The target was a BON domain-containing protein from Chloroflexota, possibly a single domain of it: MFYQIKIEGHLSPLWEIEFEGLTITLEDSGETLLTGPVVDQAALHGLLKKIRDLGLPLVSAARLRPDQSEDSE

The starting binder was an antibody Fv: VH: EVQLVESGGGLVQPGGSLRLSCAASGFSINTLFMHWVRQAPGKGLEWVAATLVRRGSSTYADSVKGRFTISADTSKNTAYLQMNSLRAEDTAVYYCAREGYPSGTSLAYWGQGTLVTVSS VL: DIQMTQSPSSLSASVGDRVTITCRASQSIGRYLAWYQQKPGKAPKLLIYSASYLQSGVPSRFSGSRSGTDFTLTISSLQPEDFATYYCQQSYDLFTFGQGTKVEIK

Computed backbone of the complex, before any changes:
């Protein structure tokens, strides 16, 4: 399953060490997208817990349709 | 108010060791990347290292890999830079710095710097 | 290893002038580029992050832009307090600074 998780603020690529397998994209709105595969619900909850524990303000978490994944660049 | 204060600089012989401290206040060092940046006298800025204290995850510039190590003591809200096998080219003012938030792509907060001189 | 080539190395300008400083990355770095101001004896101060975002507390006369791997810092109307050295920095793969541009007010 592909997810797009949006957090407030821009993050450096150093943060990819915390979000292995996800791609960091900076939005013009001043937000960061974490995009990539999330294998199951347990993995999703673990990722959201990590975001909370790091103090990163969550904006949204959405499951992507397969046809939208080709625009993630 | 966010503040960073470096200490521990001084004169050391080539091959020697020195430990720098970065005392932080106004935030917890545990959840953000802490950085070290140096500037040789009359020269530009050179990034040295970064760590995420919560994870113990550290990344180093090639010029210092294997010689420098970042550590931290969260009870003192202090980061450290252990510098071993020092060389003349390590002579610089050393700054600790913190990423901004929401400007986390960049170093928004800096200490005043501490001078390290490596000389016979 | 990403190299950041900054130009010019120095410039002189009058109060009120429009000043432009450029920085070129040796490869694509997206918008992972910052600009810093440093005055003698002081730590650097962040001006622009993510290529074009103004850091809080920085005057609006400062702006940044990107065209491919070329990045520009612009001061729309130079003030006496803008005498300093300016550095660009990439944060795409580790961190690399440009060599700096000294701005002298004449």
């Amino acid at each position: 399953m592909f997810y797009q998780i949006k957090i407030e603020g821009h993050l450096s690529p150093l943060w990819e060490i915390e979000f292995e397998g996800l791609t960091i994209t900076l939005e013009d709105s001043g937000e960061t997208l974490l995009t990539g595969p999330v294998v199951d619900q347990a993995a999703l909850h673990g990722l959201l817990k990590k975001i909370r524990d790091l103090g990163l303000p969550l904006v949204s978490a959405a499951r992507l349709r397969p046809d939208q994944s080709e625009d993630s660049e | 108010e966010v503040q960073l204060v470096e200490s521990g600089g001084g004169l050391v012989q080539p091959g020697g060791s020195l430990r720098l401290s970065c005392a932080a206040s106004g935030f917890s060092i545990n959840t953000l990347f802490m950085h070290w940046v140096r500037q040789a006298p009359g020269k530009g800025l050179e990034w040295v290292a970064a760590t995420l204290v919560r994870r113990g995850s550290s990344t180093y510039a090639d010029s210092v890999k294997g010689r420098f190590t970042i550590s931290a003591d969260t009870s003192k809200n202090t980061a450290y830079l252990q510098m071993n096998s020092l060389r003349a080219e390590d002579t610089a003012v050393y700054y600790c710095a913190r990423e901004g938030y929401p400007s986390g792509t960049s170093l928004a907060y800096w200490g005043q710097g501490t001078l390290v001189t490596v000389s016979s | 290893d990403i190299q950041m080539t900054q130009s010019p190395s120095s410039l002189s300008a009058s109060v009120g002038d429009r000043v432009t400083i450029t920085c070129r990355a040796s490869q694509s770095i997206g918008r992972y580029l910052a600009w810093y101001q440093q005055k003698p004896g002081k730590a650097p101060k962040l001006l622009i992050y993510s290529a074009s975002y103004l850091q809080s507390g920085v005057p609006s006369r400062f702006s940044g832009s990107r065209s491919g791997t070329d990045f520009t810092l612009t001061i729309s109307s130079l003030q006496p307090e803008d005498f300093a050295t300016y550095y660009c920095q990439q944060s795409y793969d580790l961190f690399t600074f440009g060599q700096g541009t000294k701005v002298e007010i004449k």

The site spanned the target's E8 strand, the G9–S12 loop and the helix running from P13 to E18. On one side lay a hairpin from I24 to G30, and on the other a helix ending at L54, followed by the G55–P57 loop.

Binder residues carry the prefix H: (heavy chain) or L: (light chain) and are numbered sequentially along each chain. Unprefixed residues belong to the target. All structures and binding effects here were computed, and none was measured.

## Variant 1: H:T105→D

When H:T105→D was put into CDR-H3, predicted affinity rose. The threonine had rested against H10, whereas the aspartate lay against S12, and H:Y101 lost its contact with L56. A short carboxylate may suit this polar loop, but no new hydrogen bond or salt bridge appeared to explain the gain. This variant became the current lead.

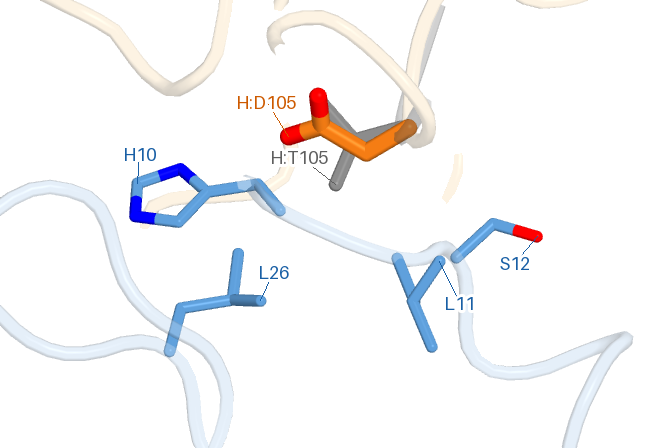
H:T105→D near H10, L11 and S12, with the old side chain in gray, the new one in orange and target residues in blue. In every panel, a dashed line is a polar contact in that particular model; the text follows the consensus of the predictions, so the two can differ.

## Variant 2: H:R55→V

For H:R55→V, in CDR-H2, the prediction was weaker binding. The arginine had lain along E18, formed a salt bridge with it and hydrogen-bonded to the I17 backbone. Valine, short and uncharged, only grazed those residues, and L:Y32 also lost contact with S12. The missing polar interactions probably explained the decline, and the arginine stayed.

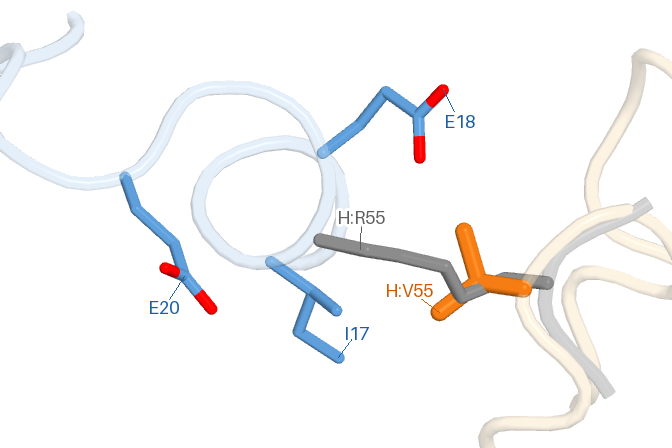
H:R55→V beside I17, E18 and E20.

## Variant 3: H:L32→D

The computed consequence of H:L32→D, in CDR-H1, was greatly weakened binding. The leucine had only brushed W15, yet with aspartate the complex could not be modelled reliably. So slight a contact hardly explained the loss. Perhaps the leucine supported the shape of its loop, or a charge was poorly tolerated near the tryptophan. The substitution was dropped.

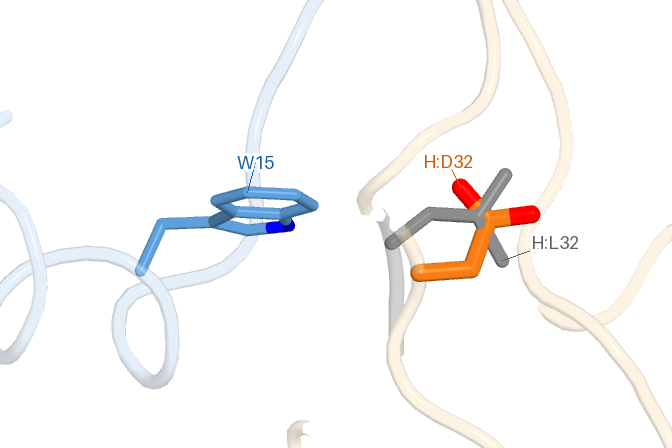
H:L32→D near W15.

## Variant 4: H:G104→M + H:D105→K

The CDR-H3 pair H:G104→M + H:D105→K was predicted to destabilize the complex severely. In the current lead, the glycine made a backbone-to-backbone hydrogen bond with H10 and the aspartate touched S12. The variant had no dependable binding geometry. It added bulk and reversed a charge at once, so neither substitution could be blamed alone, and neither was kept.

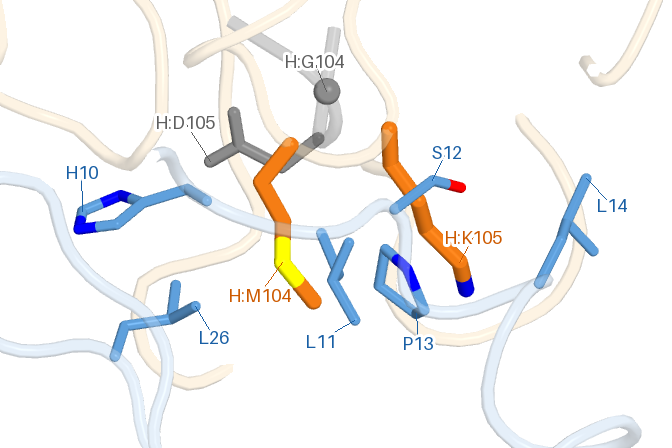
H:G104→M + H:D105→K beside the target stretch from H10 to L14.

## Variant 5: H:S57→F + L:F95→L

Set against the current lead, H:S57→F + L:F95→L was about equal in predicted binding. In CDR-H2, the phenylalanine settled against I17, which serine had scarcely reached. In CDR-L3, the smaller leucine gave up the phenylalanine's contact with L14. A hydrophobic gain may have offset a hydrophobic loss, or both may have mattered little. The pair was not carried forward.

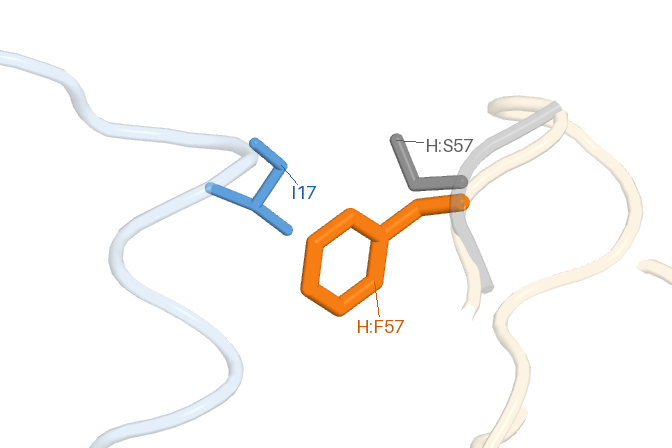
H:S57→F next to I17.

## Variant 6: H:Y101→W + H:D105→Y

With H:Y101→W + H:D105→Y in CDR-H3, predicted affinity fell sharply. H:Y101 had hydrogen-bonded to E8 and lain against E8 and P57, while H:D105 touched S12. No trustworthy placement emerged for the variant. Two larger aromatic side chains may have crowded the interface, though their effects could not be separated. The current lead stood.

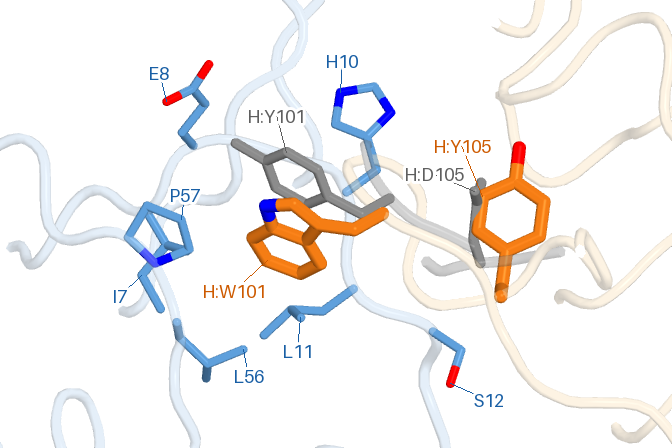
H:Y101→W + H:D105→Y near E8, H10, S12, L56 and P57.

## Variant 7: L:R31→Q

For L:R31→Q, in CDR-L1, computed binding was essentially flat. The arginine's salt bridge with D28 disappeared, leaving glutamine only marginally in touch with H10, L26 and D28. Exposed salt bridges often contribute little because water competes for both charges, which may have been the case here. The current lead kept its arginine.

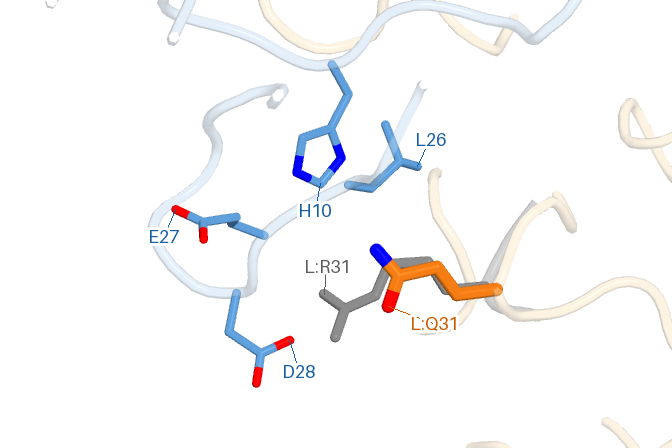
L:R31→Q near H10, L26 and D28.

## Variant 8: H:G104→A

The predicted consequence of H:G104→A was weakened binding. Alanine preserved the backbone hydrogen bond with H10 and added contact with L11, while W15 gained H:L32 as a neighbor and lost H:L52. These contacts did not clearly explain the decline. A methyl group may have offered too little to repay a small rearrangement. Alanine was not adopted.

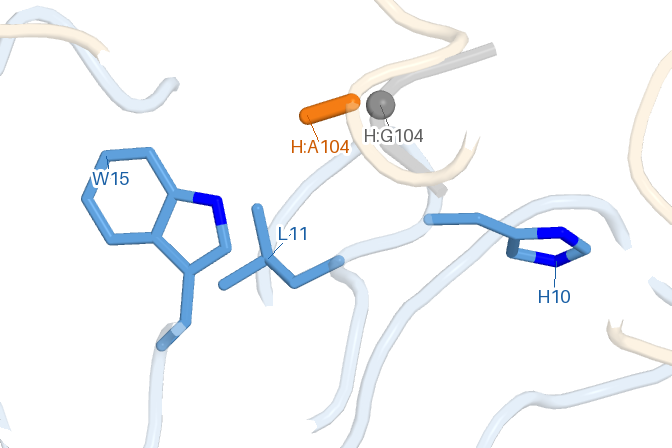
H:G104→A near H10, L11 and W15.

## Variant 9: H:G104→R

H:G104→R was predicted to stabilize the complex greatly. Where glycine had bonded only to H10, the arginine made backbone hydrogen bonds with both H10 and S12. Its side chain ran against L11, W15 and L56 and hydrogen-bonded to the L54 backbone. Nearby, H:Y101 gained a bond to the G55 backbone, H:P102 met E8, and H:S103 bonded to the H10 backbone as H:P102 lost its own bond there.

Arginine has a hydrocarbon stem and a charged, hydrogen-donating tip. The stem plausibly covered the hydrophobic patch while the tip capped the end of the helix, where backbone carbonyls welcome positive charge. This variant became the current lead.

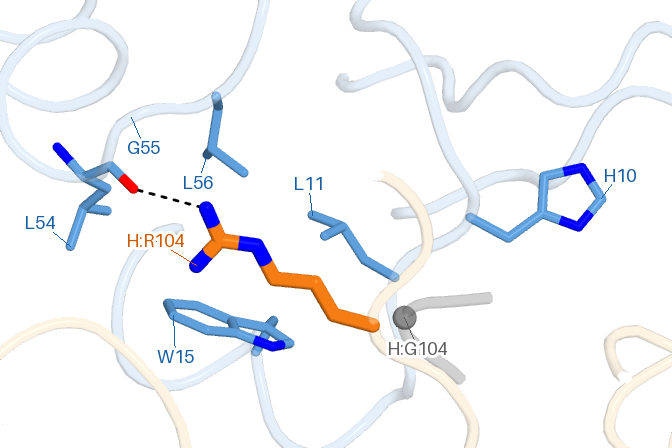
H:G104→R among H10, L11, W15, L54 and L56.

## Variant 10: H:D105→G

Compared with the new lead, H:D105→G was inferior in modelled binding. The aspartate now contacted both H10 and S12, whereas glycine hardly reached S12. An added contact between H:P102 and G9 did not make up the difference. Removing the side chain probably loosened the fit against the target loop and may have made CDR-H3 more flexible. The aspartate stayed.

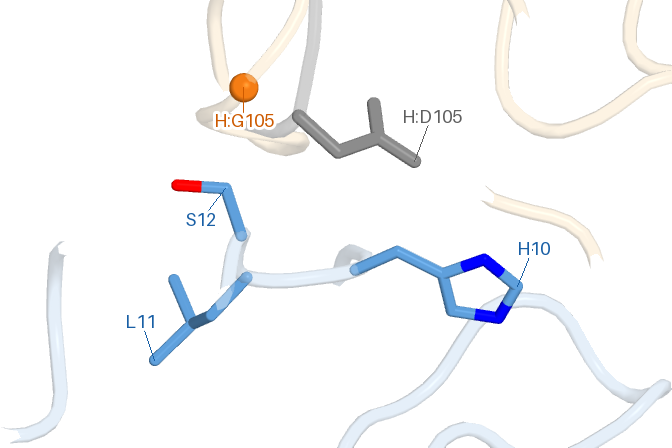
H:D105→G beside H10, L11 and S12.

## Variant 11: L:Y53→F + L:Y92→N

When L:Y53→F + L:Y92→N was introduced, predicted affinity rose. In CDR-L2, the tyrosine had touched G30 and hydrogen-bonded to the D28 and G30 backbones. Phenylalanine lost those bonds but lay against both S29 and G30. In CDR-L3, position L:92 only skimmed P13 before and after. Elsewhere, L:Y32 gained contact with L11.

Closer packing around the hairpin may have outweighed the lost bonds, but neither substitution was tried alone, so the credit could not be divided. Both entered the current lead.

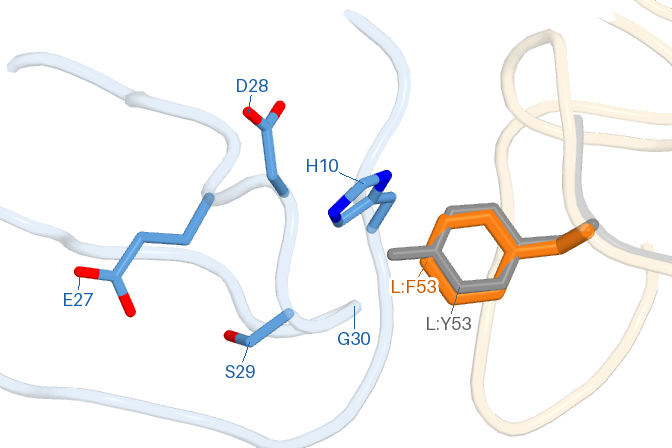
L:Y53→F near H10, D28, S29 and G30.

## Variant 12: H:T31→F

For H:T31→F, in CDR-H1, predicted binding stayed about level. Threonine and phenylalanine each contacted L54, and the larger ring found no further partner. Extra hydrophobic bulk seemed to bring little here, and the threonine was retained.

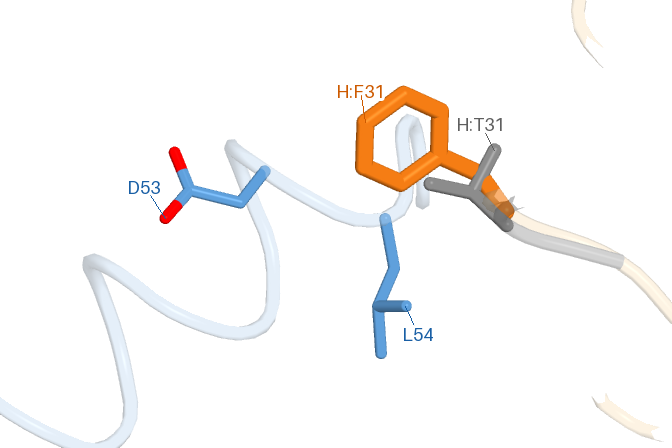
H:T31→F next to D53 and L54.

## Variant 13: H:R104→H

The modelled consequence of H:R104→H was weakened binding. Histidine kept the backbone bonds with H10 and S12 and the contacts with L11, W15 and L56, but lacked the bond to the L54 backbone. Smaller contacts also shifted, including the loss of H:L52 against W15. Shorter and usually neutral, histidine probably could not cap the helix as arginine did. The current lead was unchanged.

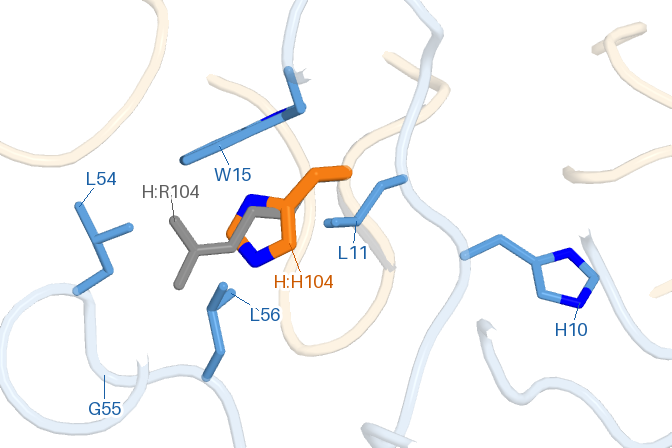
H:R104→H among H10, L11, W15, L54 and L56.

## Variant 14: H:F33→L

H:F33→L, in CDR-H1, was predicted to destabilize the complex. Leucine still touched L14 and W15, as phenylalanine had, but H:S103 and H:D105 no longer rested against H10, while H:R55 gained contact with I17. The broad ring may have fitted the helix surface better and helped position CDR-H3. The phenylalanine stayed.

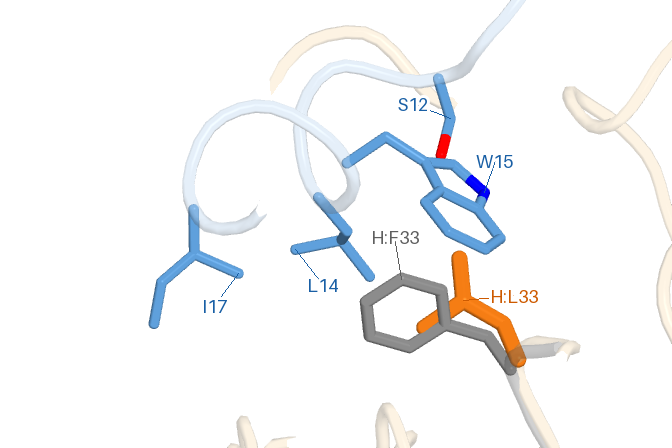
H:F33→L against L14 and W15.

## Variant 15: H:R104→M

Set against the current lead, H:R104→M was far inferior in predicted binding. Methionine retained the backbone bonds with H10 and S12 and the packing against L11, W15 and L56, but could not donate a hydrogen bond to L54. Among other shifts, H:P102 lost E8 and P57, and H:S103 lost G9. As with histidine, covering the patch was apparently not enough without arginine's tip. Methionine's lack of any side-chain donor may explain its larger loss, and it was not kept.

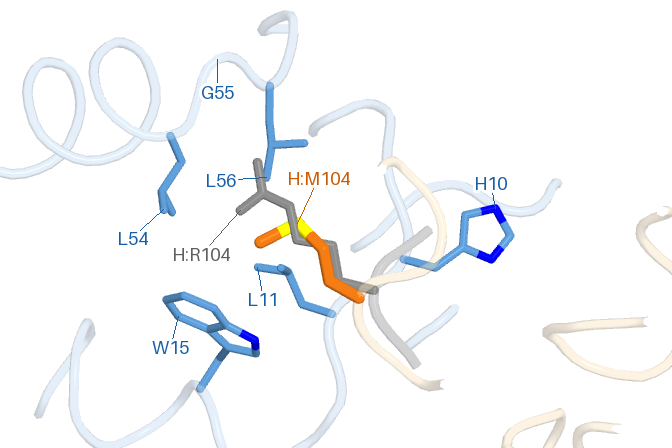
H:R104→M among H10, L11, W15, L54 and L56.

## The resulting design

The best design overall was variant 11, carrying H:T105→D + H:G104→R + L:Y53→F + L:Y92→N. Its interface was modelled with confidence, and its predicted binding was far better than that of the starting Fv.

Its sequence was: VH: EVQLVESGGGLVQPGGSLRLSCAASGFSINTLFMHWVRQAPGKGLEWVAATLVRRGSSTYADSVKGRFTISADTSKNTAYLQMNSLRAEDTAVYYCAREGYPSRDSLAYWGQGTLVTVSS VL: DIQMTQSPSSLSASVGDRVTITCRASQSIGRYLAWYQQKPGKAPKLLIYSASFLQSGVPSRFSGSRSGTDFTLTISSLQPEDFATYYCQQSNDLFTFGQGTKVEIK

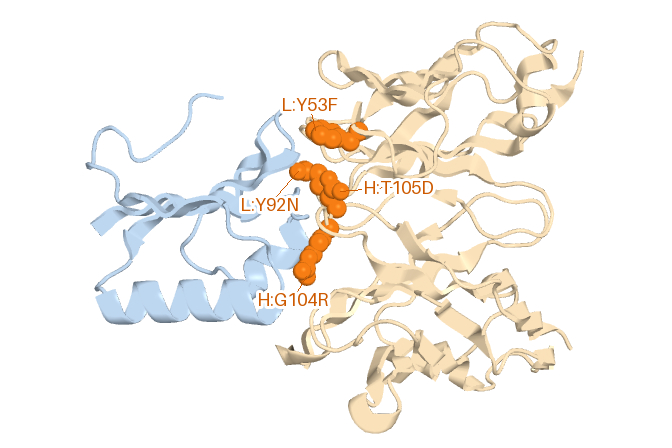
The whole final complex, with the target in pale blue, the binder in pale orange and the side chains that differ from the start as orange spheres.

## What this target wants

The predictions favored a CDR-H3 whose backbone paired with H10 and S12, with arginine at H:104 crossing L11, W15 and L56 to reach the L54 backbone. Next to it, aspartate at H:105 did better than threonine or glycine. On the first helix, they favored an aromatic ring at H:33 against L14 and W15, and a long, positive side chain at H:55 for E18. In the light chain, they favored phenylalanine at L:53 and asparagine at L:92, tested only together. Positions H:31 and L:31 each tolerated the one replacement tried.

The predictions argued against alanine, histidine or methionine at H:104, against smaller side chains at H:33 or H:55, and against aspartate at H:32. Both double substitutions that put a large residue at H:105 also fared poorly. Overall, the computed gain was greatest where one side chain combined hydrophobic packing with a hydrogen bond to the target's backbone.